Mutating a minibinder against a Streptomyces STAS domain-containing protein

The target is a STAS domain-containing protein from Streptomyces.

Target sequence: MNTQPSARVHSYEERGTFVVVVSGEFDMEEQELLLAAWGEAERRNLPVTAVDLSGVTFGDSSFIHGLSQGWLRHRDSGRKLVLAGPLHPRLEMLLDLTGVLEHFDTVASLADALTDSPEEPAG

Starting minibinder sequence: MRRERERRIFRALSLLVRGEDWREEYPGLDEDEILEGFAEYLREFFPDYPADRFRRRFRRFRR

Predicted structure:
């Protein structure tokens, strides 16, 4: 009996950062939710999007594709995309083994992503 | 068709990462096909994708 839901994606704004929260096991059906979140990030035109991956337990090619699309859109618009952990070990292994993770800016937690504002005080 | 082939390669890779026997589900797919297929896919996004490093990491993971 495996009744766990598929991945969920929701988003909100906090402290001038657009936050995208992803949880569960990500497959093809959830890819459109990520793409919609990237569209909302573009419409809000906030300087930073933080993607909280701490709830993701599995991903396949659709997850990698969704992240790669987000990477391209943010690069093309000059906005920052940050992945926030802690990453589930299986997800981290997938992203690290494939070499995808090294293309993304990562931080240890969503809280850290929210403290990386453009106006960090010196020292 | 293209999506279907990519799905097979990525599912085989996911099984491997989970420590499961991907050869039981995909007996006609060998390791080199997985590595080449995946690298080819990612080069469409990241032109400088380091396929050599991916292969080395893959071998170390298999120890």
């Amino acid at each position: 009996m495996n009744t766990q839901p598929s991945a969920r994606v929701h988003s909100y704004e906090e402290r001038g950062t657009f936050v995208v929260v992803v949880s569960g096991e990500f497959d093809m059906e959830e890819q459109e939710l990520l793409l919609a979140a990237w569209g909302e990030a573009e419409r809000r035109n906030l300087p930073v999007t933080a993607v909280d991956l701490s709830g993701v337990t599995f991903g396949d090619s659709s997850f990698i594709h969704g992240l790669s699309q987000g990477w391209l859109r943010h690069r093309d618009s000059g906005r920052k995309l940050v992945l926030a952990g802690p990453l589930h070990p299986r997800l981290e292994m997938l992203l690290d083994l494939t070499g995808v993770l090294e293309h993304f800016d990562t931080v240890a937690s969503l809280a850290d992503a929210l403290t990386d504002s453009p106006e960090e005080p010196a020292g | 068709m293209r999506r279907e082939r990519e799905r097979r390669i990525f599912r085989a890779l996911s099984l491997l990462v989970r420590g499961e026997d991907w050869r039981e589900e995909y007996p006609g797919l060998d390791e080199d096909e997985i590595l080449e297929g995946f690298a080819e896919y990612l080069r469409e996004f990241f032109p400088d994708y380091p396929a050599d490093r991916f292969r080395r990491r893959f071998r170390r993971f298999r120890r």

All structures and binding changes here are computed predictions, not laboratory measurements.

What does S14→D + V17→I do to the starting binder?

Result: The pair is predicted to boost binding, and the mutant becomes the working design. The starting binder cannot be placed reliably on the target, but now D14, in helix 1, hydrogen-bonds to target S61, including its backbone, despite lying near the like charge of target D60. Binder I17 grazes target L94. The hydrogen bonds may anchor the helix, though neither mutation is tested alone.

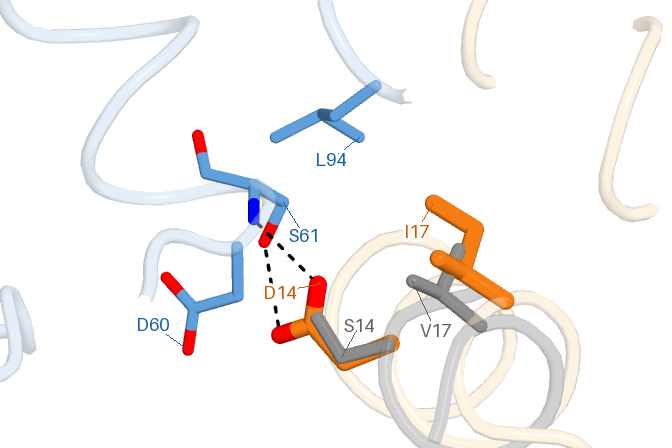
S14→D + V17→I near target D60, S61 and L94, with the old binder overlaid on the new pose, old side chains gray, new ones orange and target residues blue. Dashes in these pictures mark polar contacts in a single prediction; only those that persist from model to model count as bonds in the text.

How does E6→R + E36→A fare?

Result: This mutant scores above the working design, and both mutations are kept. In helix 1, E6 has no lasting contact with the target, whereas R6 rests against target H65. Binder position 36, in helix 2, makes no stable contact either way, which points tentatively to the arginine.

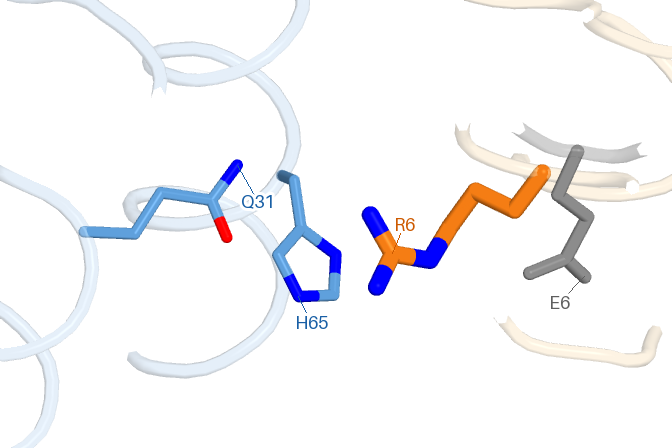
E6→R with target Q31 and H65.

What follows from F10→L in helix 1?

Result: The mutant is expected to be a stronger binder and is carried forward. Like the phenylalanine, L10 lies against target S61 and hydrogen-bonds to it through the binder backbone, but it gives up the contact with target H65. A smaller nonpolar side chain may simply fit this spot more easily.

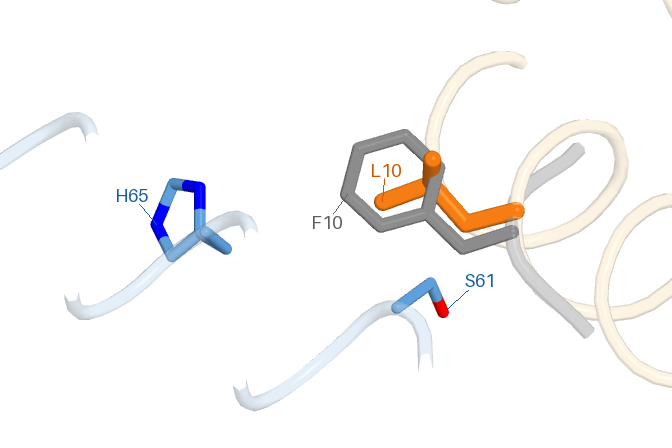
F10→L beside target S61 and H65.

How does R6→H + L10→Q + I17→L + Y41→H compare?

Result: It scores far below the working design and is dropped. Binder H6 loses the arginine's light touch on target H65, Q10 brings a polar amide beside target S61, and L17 no longer brushes target T98. In helix 2, H41 still meets target H65 but lacks the tyrosine's hydrogen bond. The blame cannot be assigned to any one change.

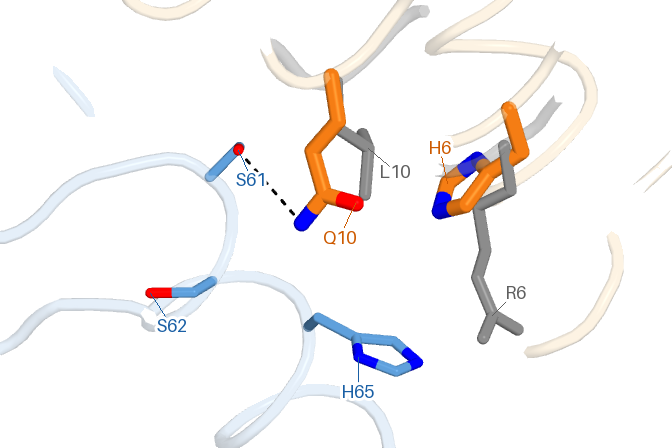
L10→Q + R6→H near target S61, S62 and H65.

What happens with R6→E alone?

Result: This reversal is predicted to diminish binding, so R6 stays. Both side chains only graze target H65 in this comparison, so the contacts do not explain the difference. The mutant does isolate a preference for arginine over glutamate at binder position 6.

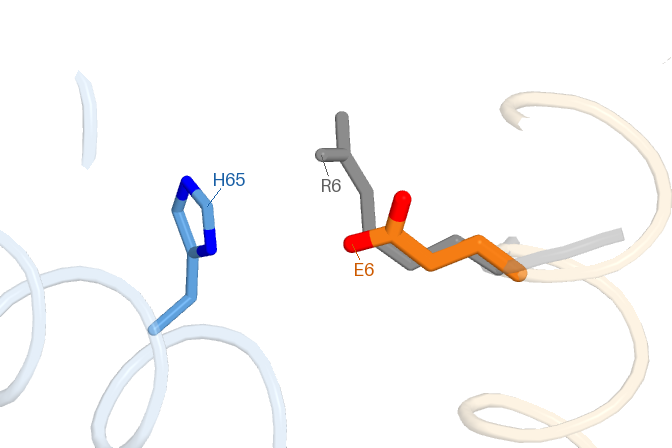
R6→E next to target H65.

What is the effect of L10→F + D14→E + F38→Y + F58→L?

Result: A much weaker binder is expected, and the mutant is discarded. It has no reliable placement, leaving no new contacts to inspect. In the working design, L10 and D14 hold target S61, F38 lies against target I64 and T98, and F58 meets target L97, so the mutations alter contact residues on all three binder helices at once.

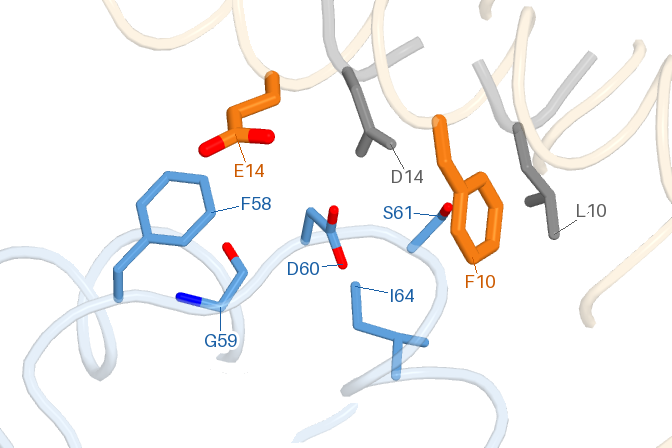
D14→E + L10→F with target residues F58, G59, D60, S61 and I64.

What does F58→I do in the binder's helix 3?

Result: It scores about level with the working design, which keeps F58. Either side chain sits against target L97, suggesting that this contact needs nonpolar surface but not necessarily an aromatic ring.

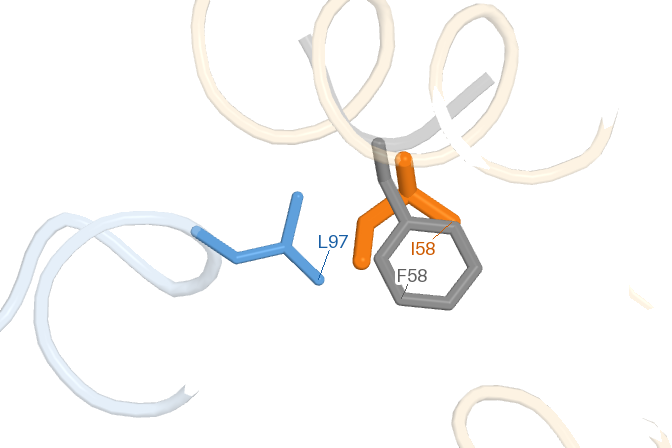
Binder F58→I beside target L97.

How does the binder respond to F46→L, in the loop after helix 2?

Result: The mutation is predicted to diminish binding sharply and is not kept. Binder F46 nestles among target S68, W71, H103 and F104. Leucine misses target F104, and neighbouring contacts shift, with binder L42 leaving target V100. This largely aromatic pocket probably favors the reach and flat face of a phenyl ring.

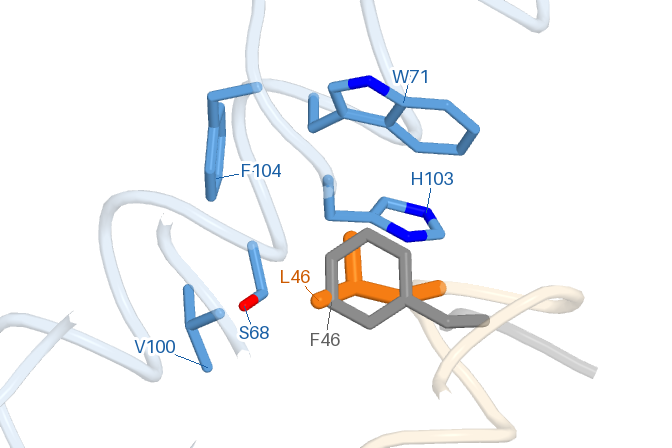
F46→L among target S68, W71, V100, H103 and F104.

What comes of D14→E + Y41→V + L42→E + F58→L?

Result: The mutant scores far below the working design and is set aside. No dependable binding position emerges. Glutamate lengthens the side chain that hydrogen-bonds to target S61, and it puts a charge where binder L42 meets the nonpolar target V100. Either could be costly, as could the changes facing target H65 and L97.

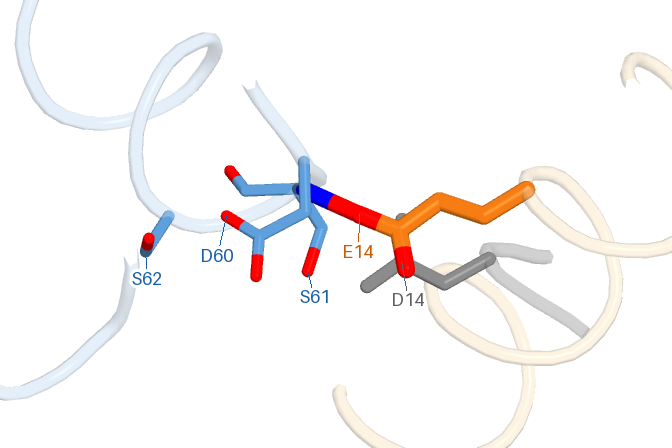
D14→E near target D60, S61 and S62.

Where does R43→Q + F45→A + F58→I + R60→E lead?

Result: Together these are predicted to boost binding, and all enter the working design. In helix 2, F45 lies across target S68, Q69 and L72; the small A45 keeps the S68 contact and forms a hydrogen bond from its backbone to target R75. Binder I58 still meets target L97, while binder positions 43 and 60 have no persistent contacts before or after.

Elsewhere, binder R7 gains target M28 and binder L10 gains target S62 and H65, though some contacts go, including the hydrogen bond from binder Y41 to target H65. The binder may be settling differently, but no single mutation can take the credit.

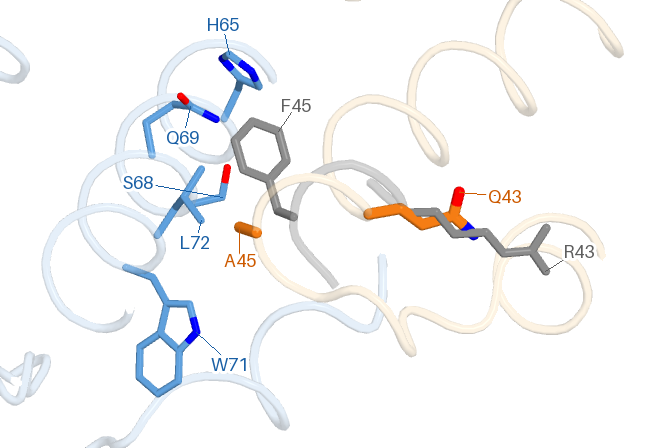
F45→A + R43→Q with target H65, S68, Q69, W71 and L72.

What about L10→R?

Result: This is expected to be a far weaker binder, so L10 remains. Arginine adds a hydrogen bond to target Q31 but loses the leucine's packing with target M28 and S62, and binder A45 lets go of target S68 and R75. A long, charged side chain seems a poor substitute for a compact nonpolar one, even with a new hydrogen bond.

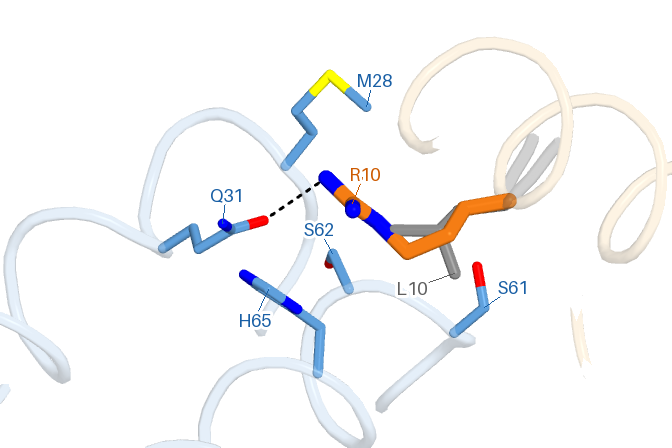
L10→R among target M28, Q31, S61, S62 and H65.

How does L10→H + D14→L + Y41→R + L42→Q turn out?

Result: The combination is predicted to diminish binding greatly and is rejected. The mutant cannot be positioned with confidence. Binder L14 has no side-chain atoms able to hydrogen-bond to target S61, and polar groups replace the leucines facing target S61 and V100. These are plausible causes, but their effects cannot be separated.

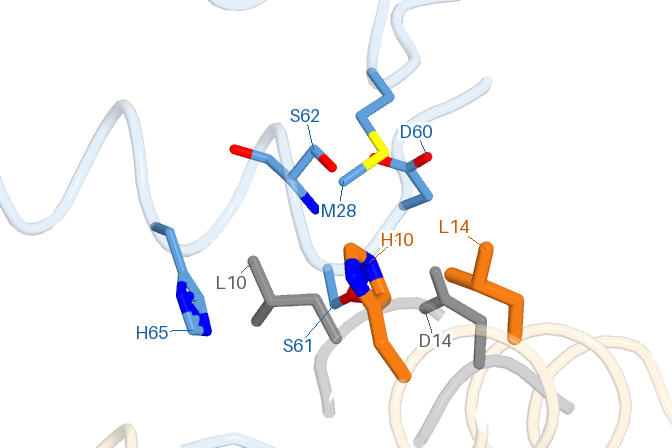
L10→H + D14→L near target M28, D60, S61, S62 and H65.

What changes with L13→F in helix 1?

Result: The mutant scores far below the working design, and L13 is retained. The leucine only skims target S61, and phenylalanine adds just a light touch on target T98. Meanwhile binder L10 loses its backbone hydrogen bond to target S61, and binder R7 leaves target M28. The added bulk may displace the helix, at a cost that a new salt bridge from binder R18 to target D60 does not repay.

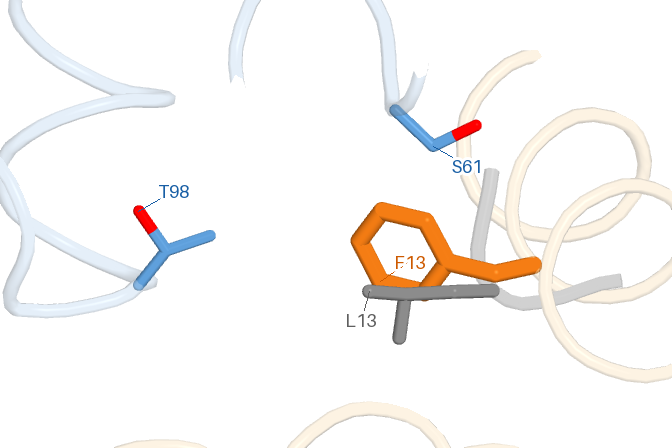
L13→F beside target S61 and T98.

What does R6→A do?

Result: It is predicted to diminish binding markedly, and the arginine stays. Binder R6 lies against target H65, which alanine does not reach. Together with the glutamate result, this suggests that both length and positive charge may matter here.

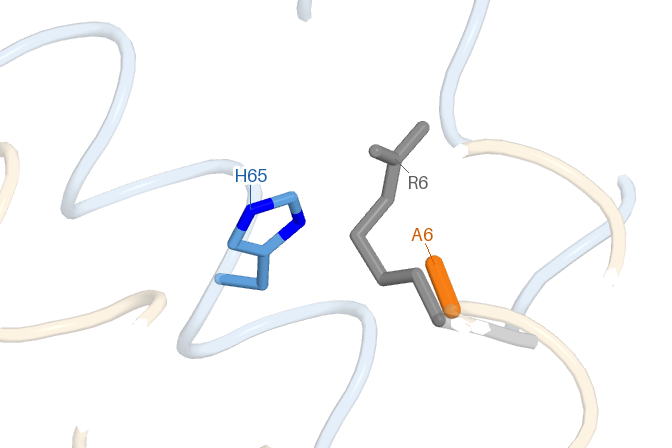
R6→A with target H65.

How does I17→W fare?

Result: A weaker binder is expected, so I17 is kept. Tryptophan exchanges the isoleucine's contact with target L97 for contacts with target S61, L94 and T98. Touching more of the target is no guarantee of improvement, and the large ring may crowd the area where binder D14 holds target S61.

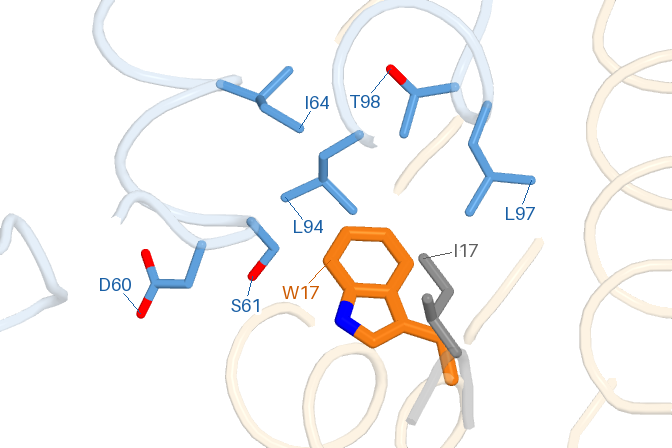
I17→W among target D60, S61, I64, L94, L97 and T98.

What is the outcome of Y49→N + R57→N?

Result: The pair scores far below the working design and is not adopted. Beforehand, the binder's loop residue Y49 rests on target T98 and hydrogen-bonds to its backbone, while R57 in helix 3 forms a salt bridge with target D96 and hydrogen-bonds to that residue's backbone. Afterwards there is no trustworthy placement. Short, neutral asparagines probably cannot make the same links, though either mutation might dominate.

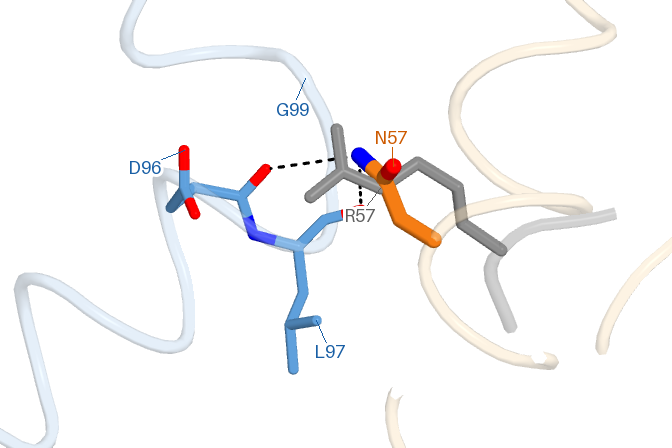
R57→N near target D96, L97 and G99.

What happens with Y41→I in helix 2?

Result: The mutation is predicted to boost binding and joins the working design. Both side chains press against target H65, and the tyrosine has already lost its hydrogen bond there. Binder E44 gains a contact with target L72, so the more compact isoleucine may let the helix sit more snugly.

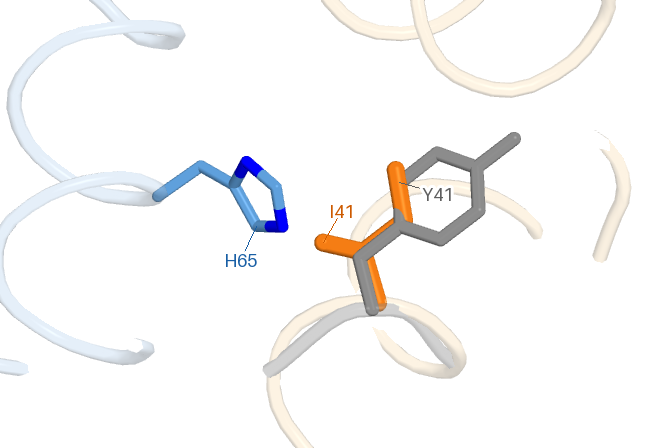
Y41→I beside target H65.

How does F61→H in helix 3 compare?

Result: Predicted binding is essentially unchanged, and the working design keeps F61. Both rings lean on target L97, so this position appears to tolerate a more polar side chain.

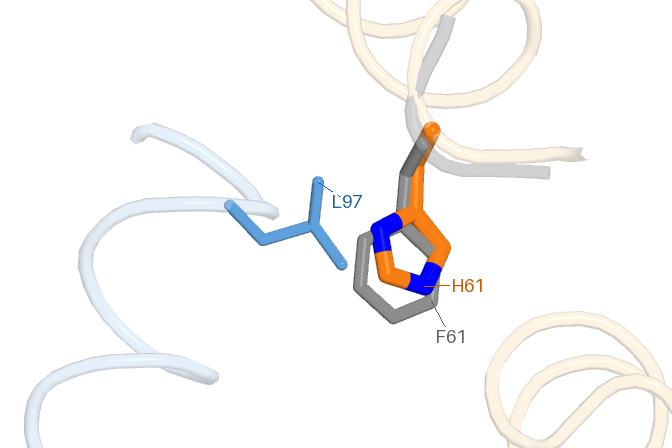
F61→H next to target L97.

The best design overall carries E6→R + F10→L + S14→D + V17→I + E36→A + Y41→I + R43→Q + F45→A + F58→I + R60→E. It scores far above the starting binder, and its interface is predicted with confidence.

Final sequence: MRRERRRRILRALDLLIRGEDWREEYPGLDEDEILAGFAEILQEAFPDYPADRFRRRIREFRR

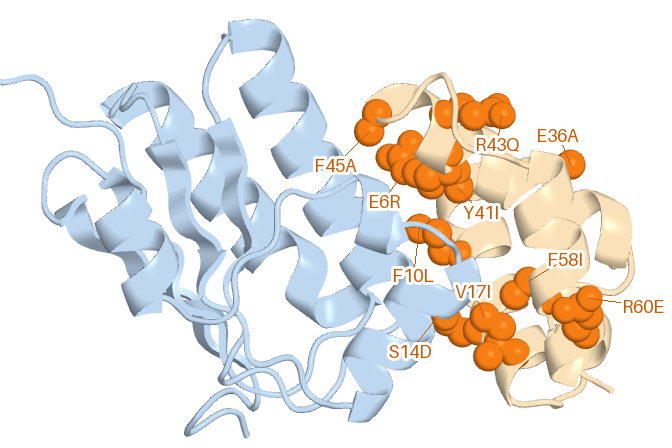
The whole final complex, with the target pale blue, the binder pale orange and side chains that differ from the start as orange spheres.

Against this target, the predictions favor a first helix seated along target S61 and H65. That means arginine at binder position 6, a compact leucine at 10, and moderate bulk at 13 and 17. Aspartate at binder position 14 supplies hydrogen bonds to target S61, and every mutant replacing it loses its reliable placement, although it is never changed alone.

Further along, they favor isoleucine at binder position 41 against target H65, and phenylalanine at 46 in the pocket lined by target W71, H103 and F104. Nonpolar binder residues F38, L42, F54, I58 and F61 cover target L97, T98 and V100, with some freedom at positions 58 and 61. Binder Y49 and R57, tested only together, hydrogen-bond to the target backbone at T98 and D96, and the untested binder R53 forms a salt bridge with target E102.

The changes the predictions advise against in the binder are alanine or glutamate at position 6, arginine or phenylalanine at 10, large aromatic rings at 13 or 17, leucine at 46, and asparagines at both 49 and 57.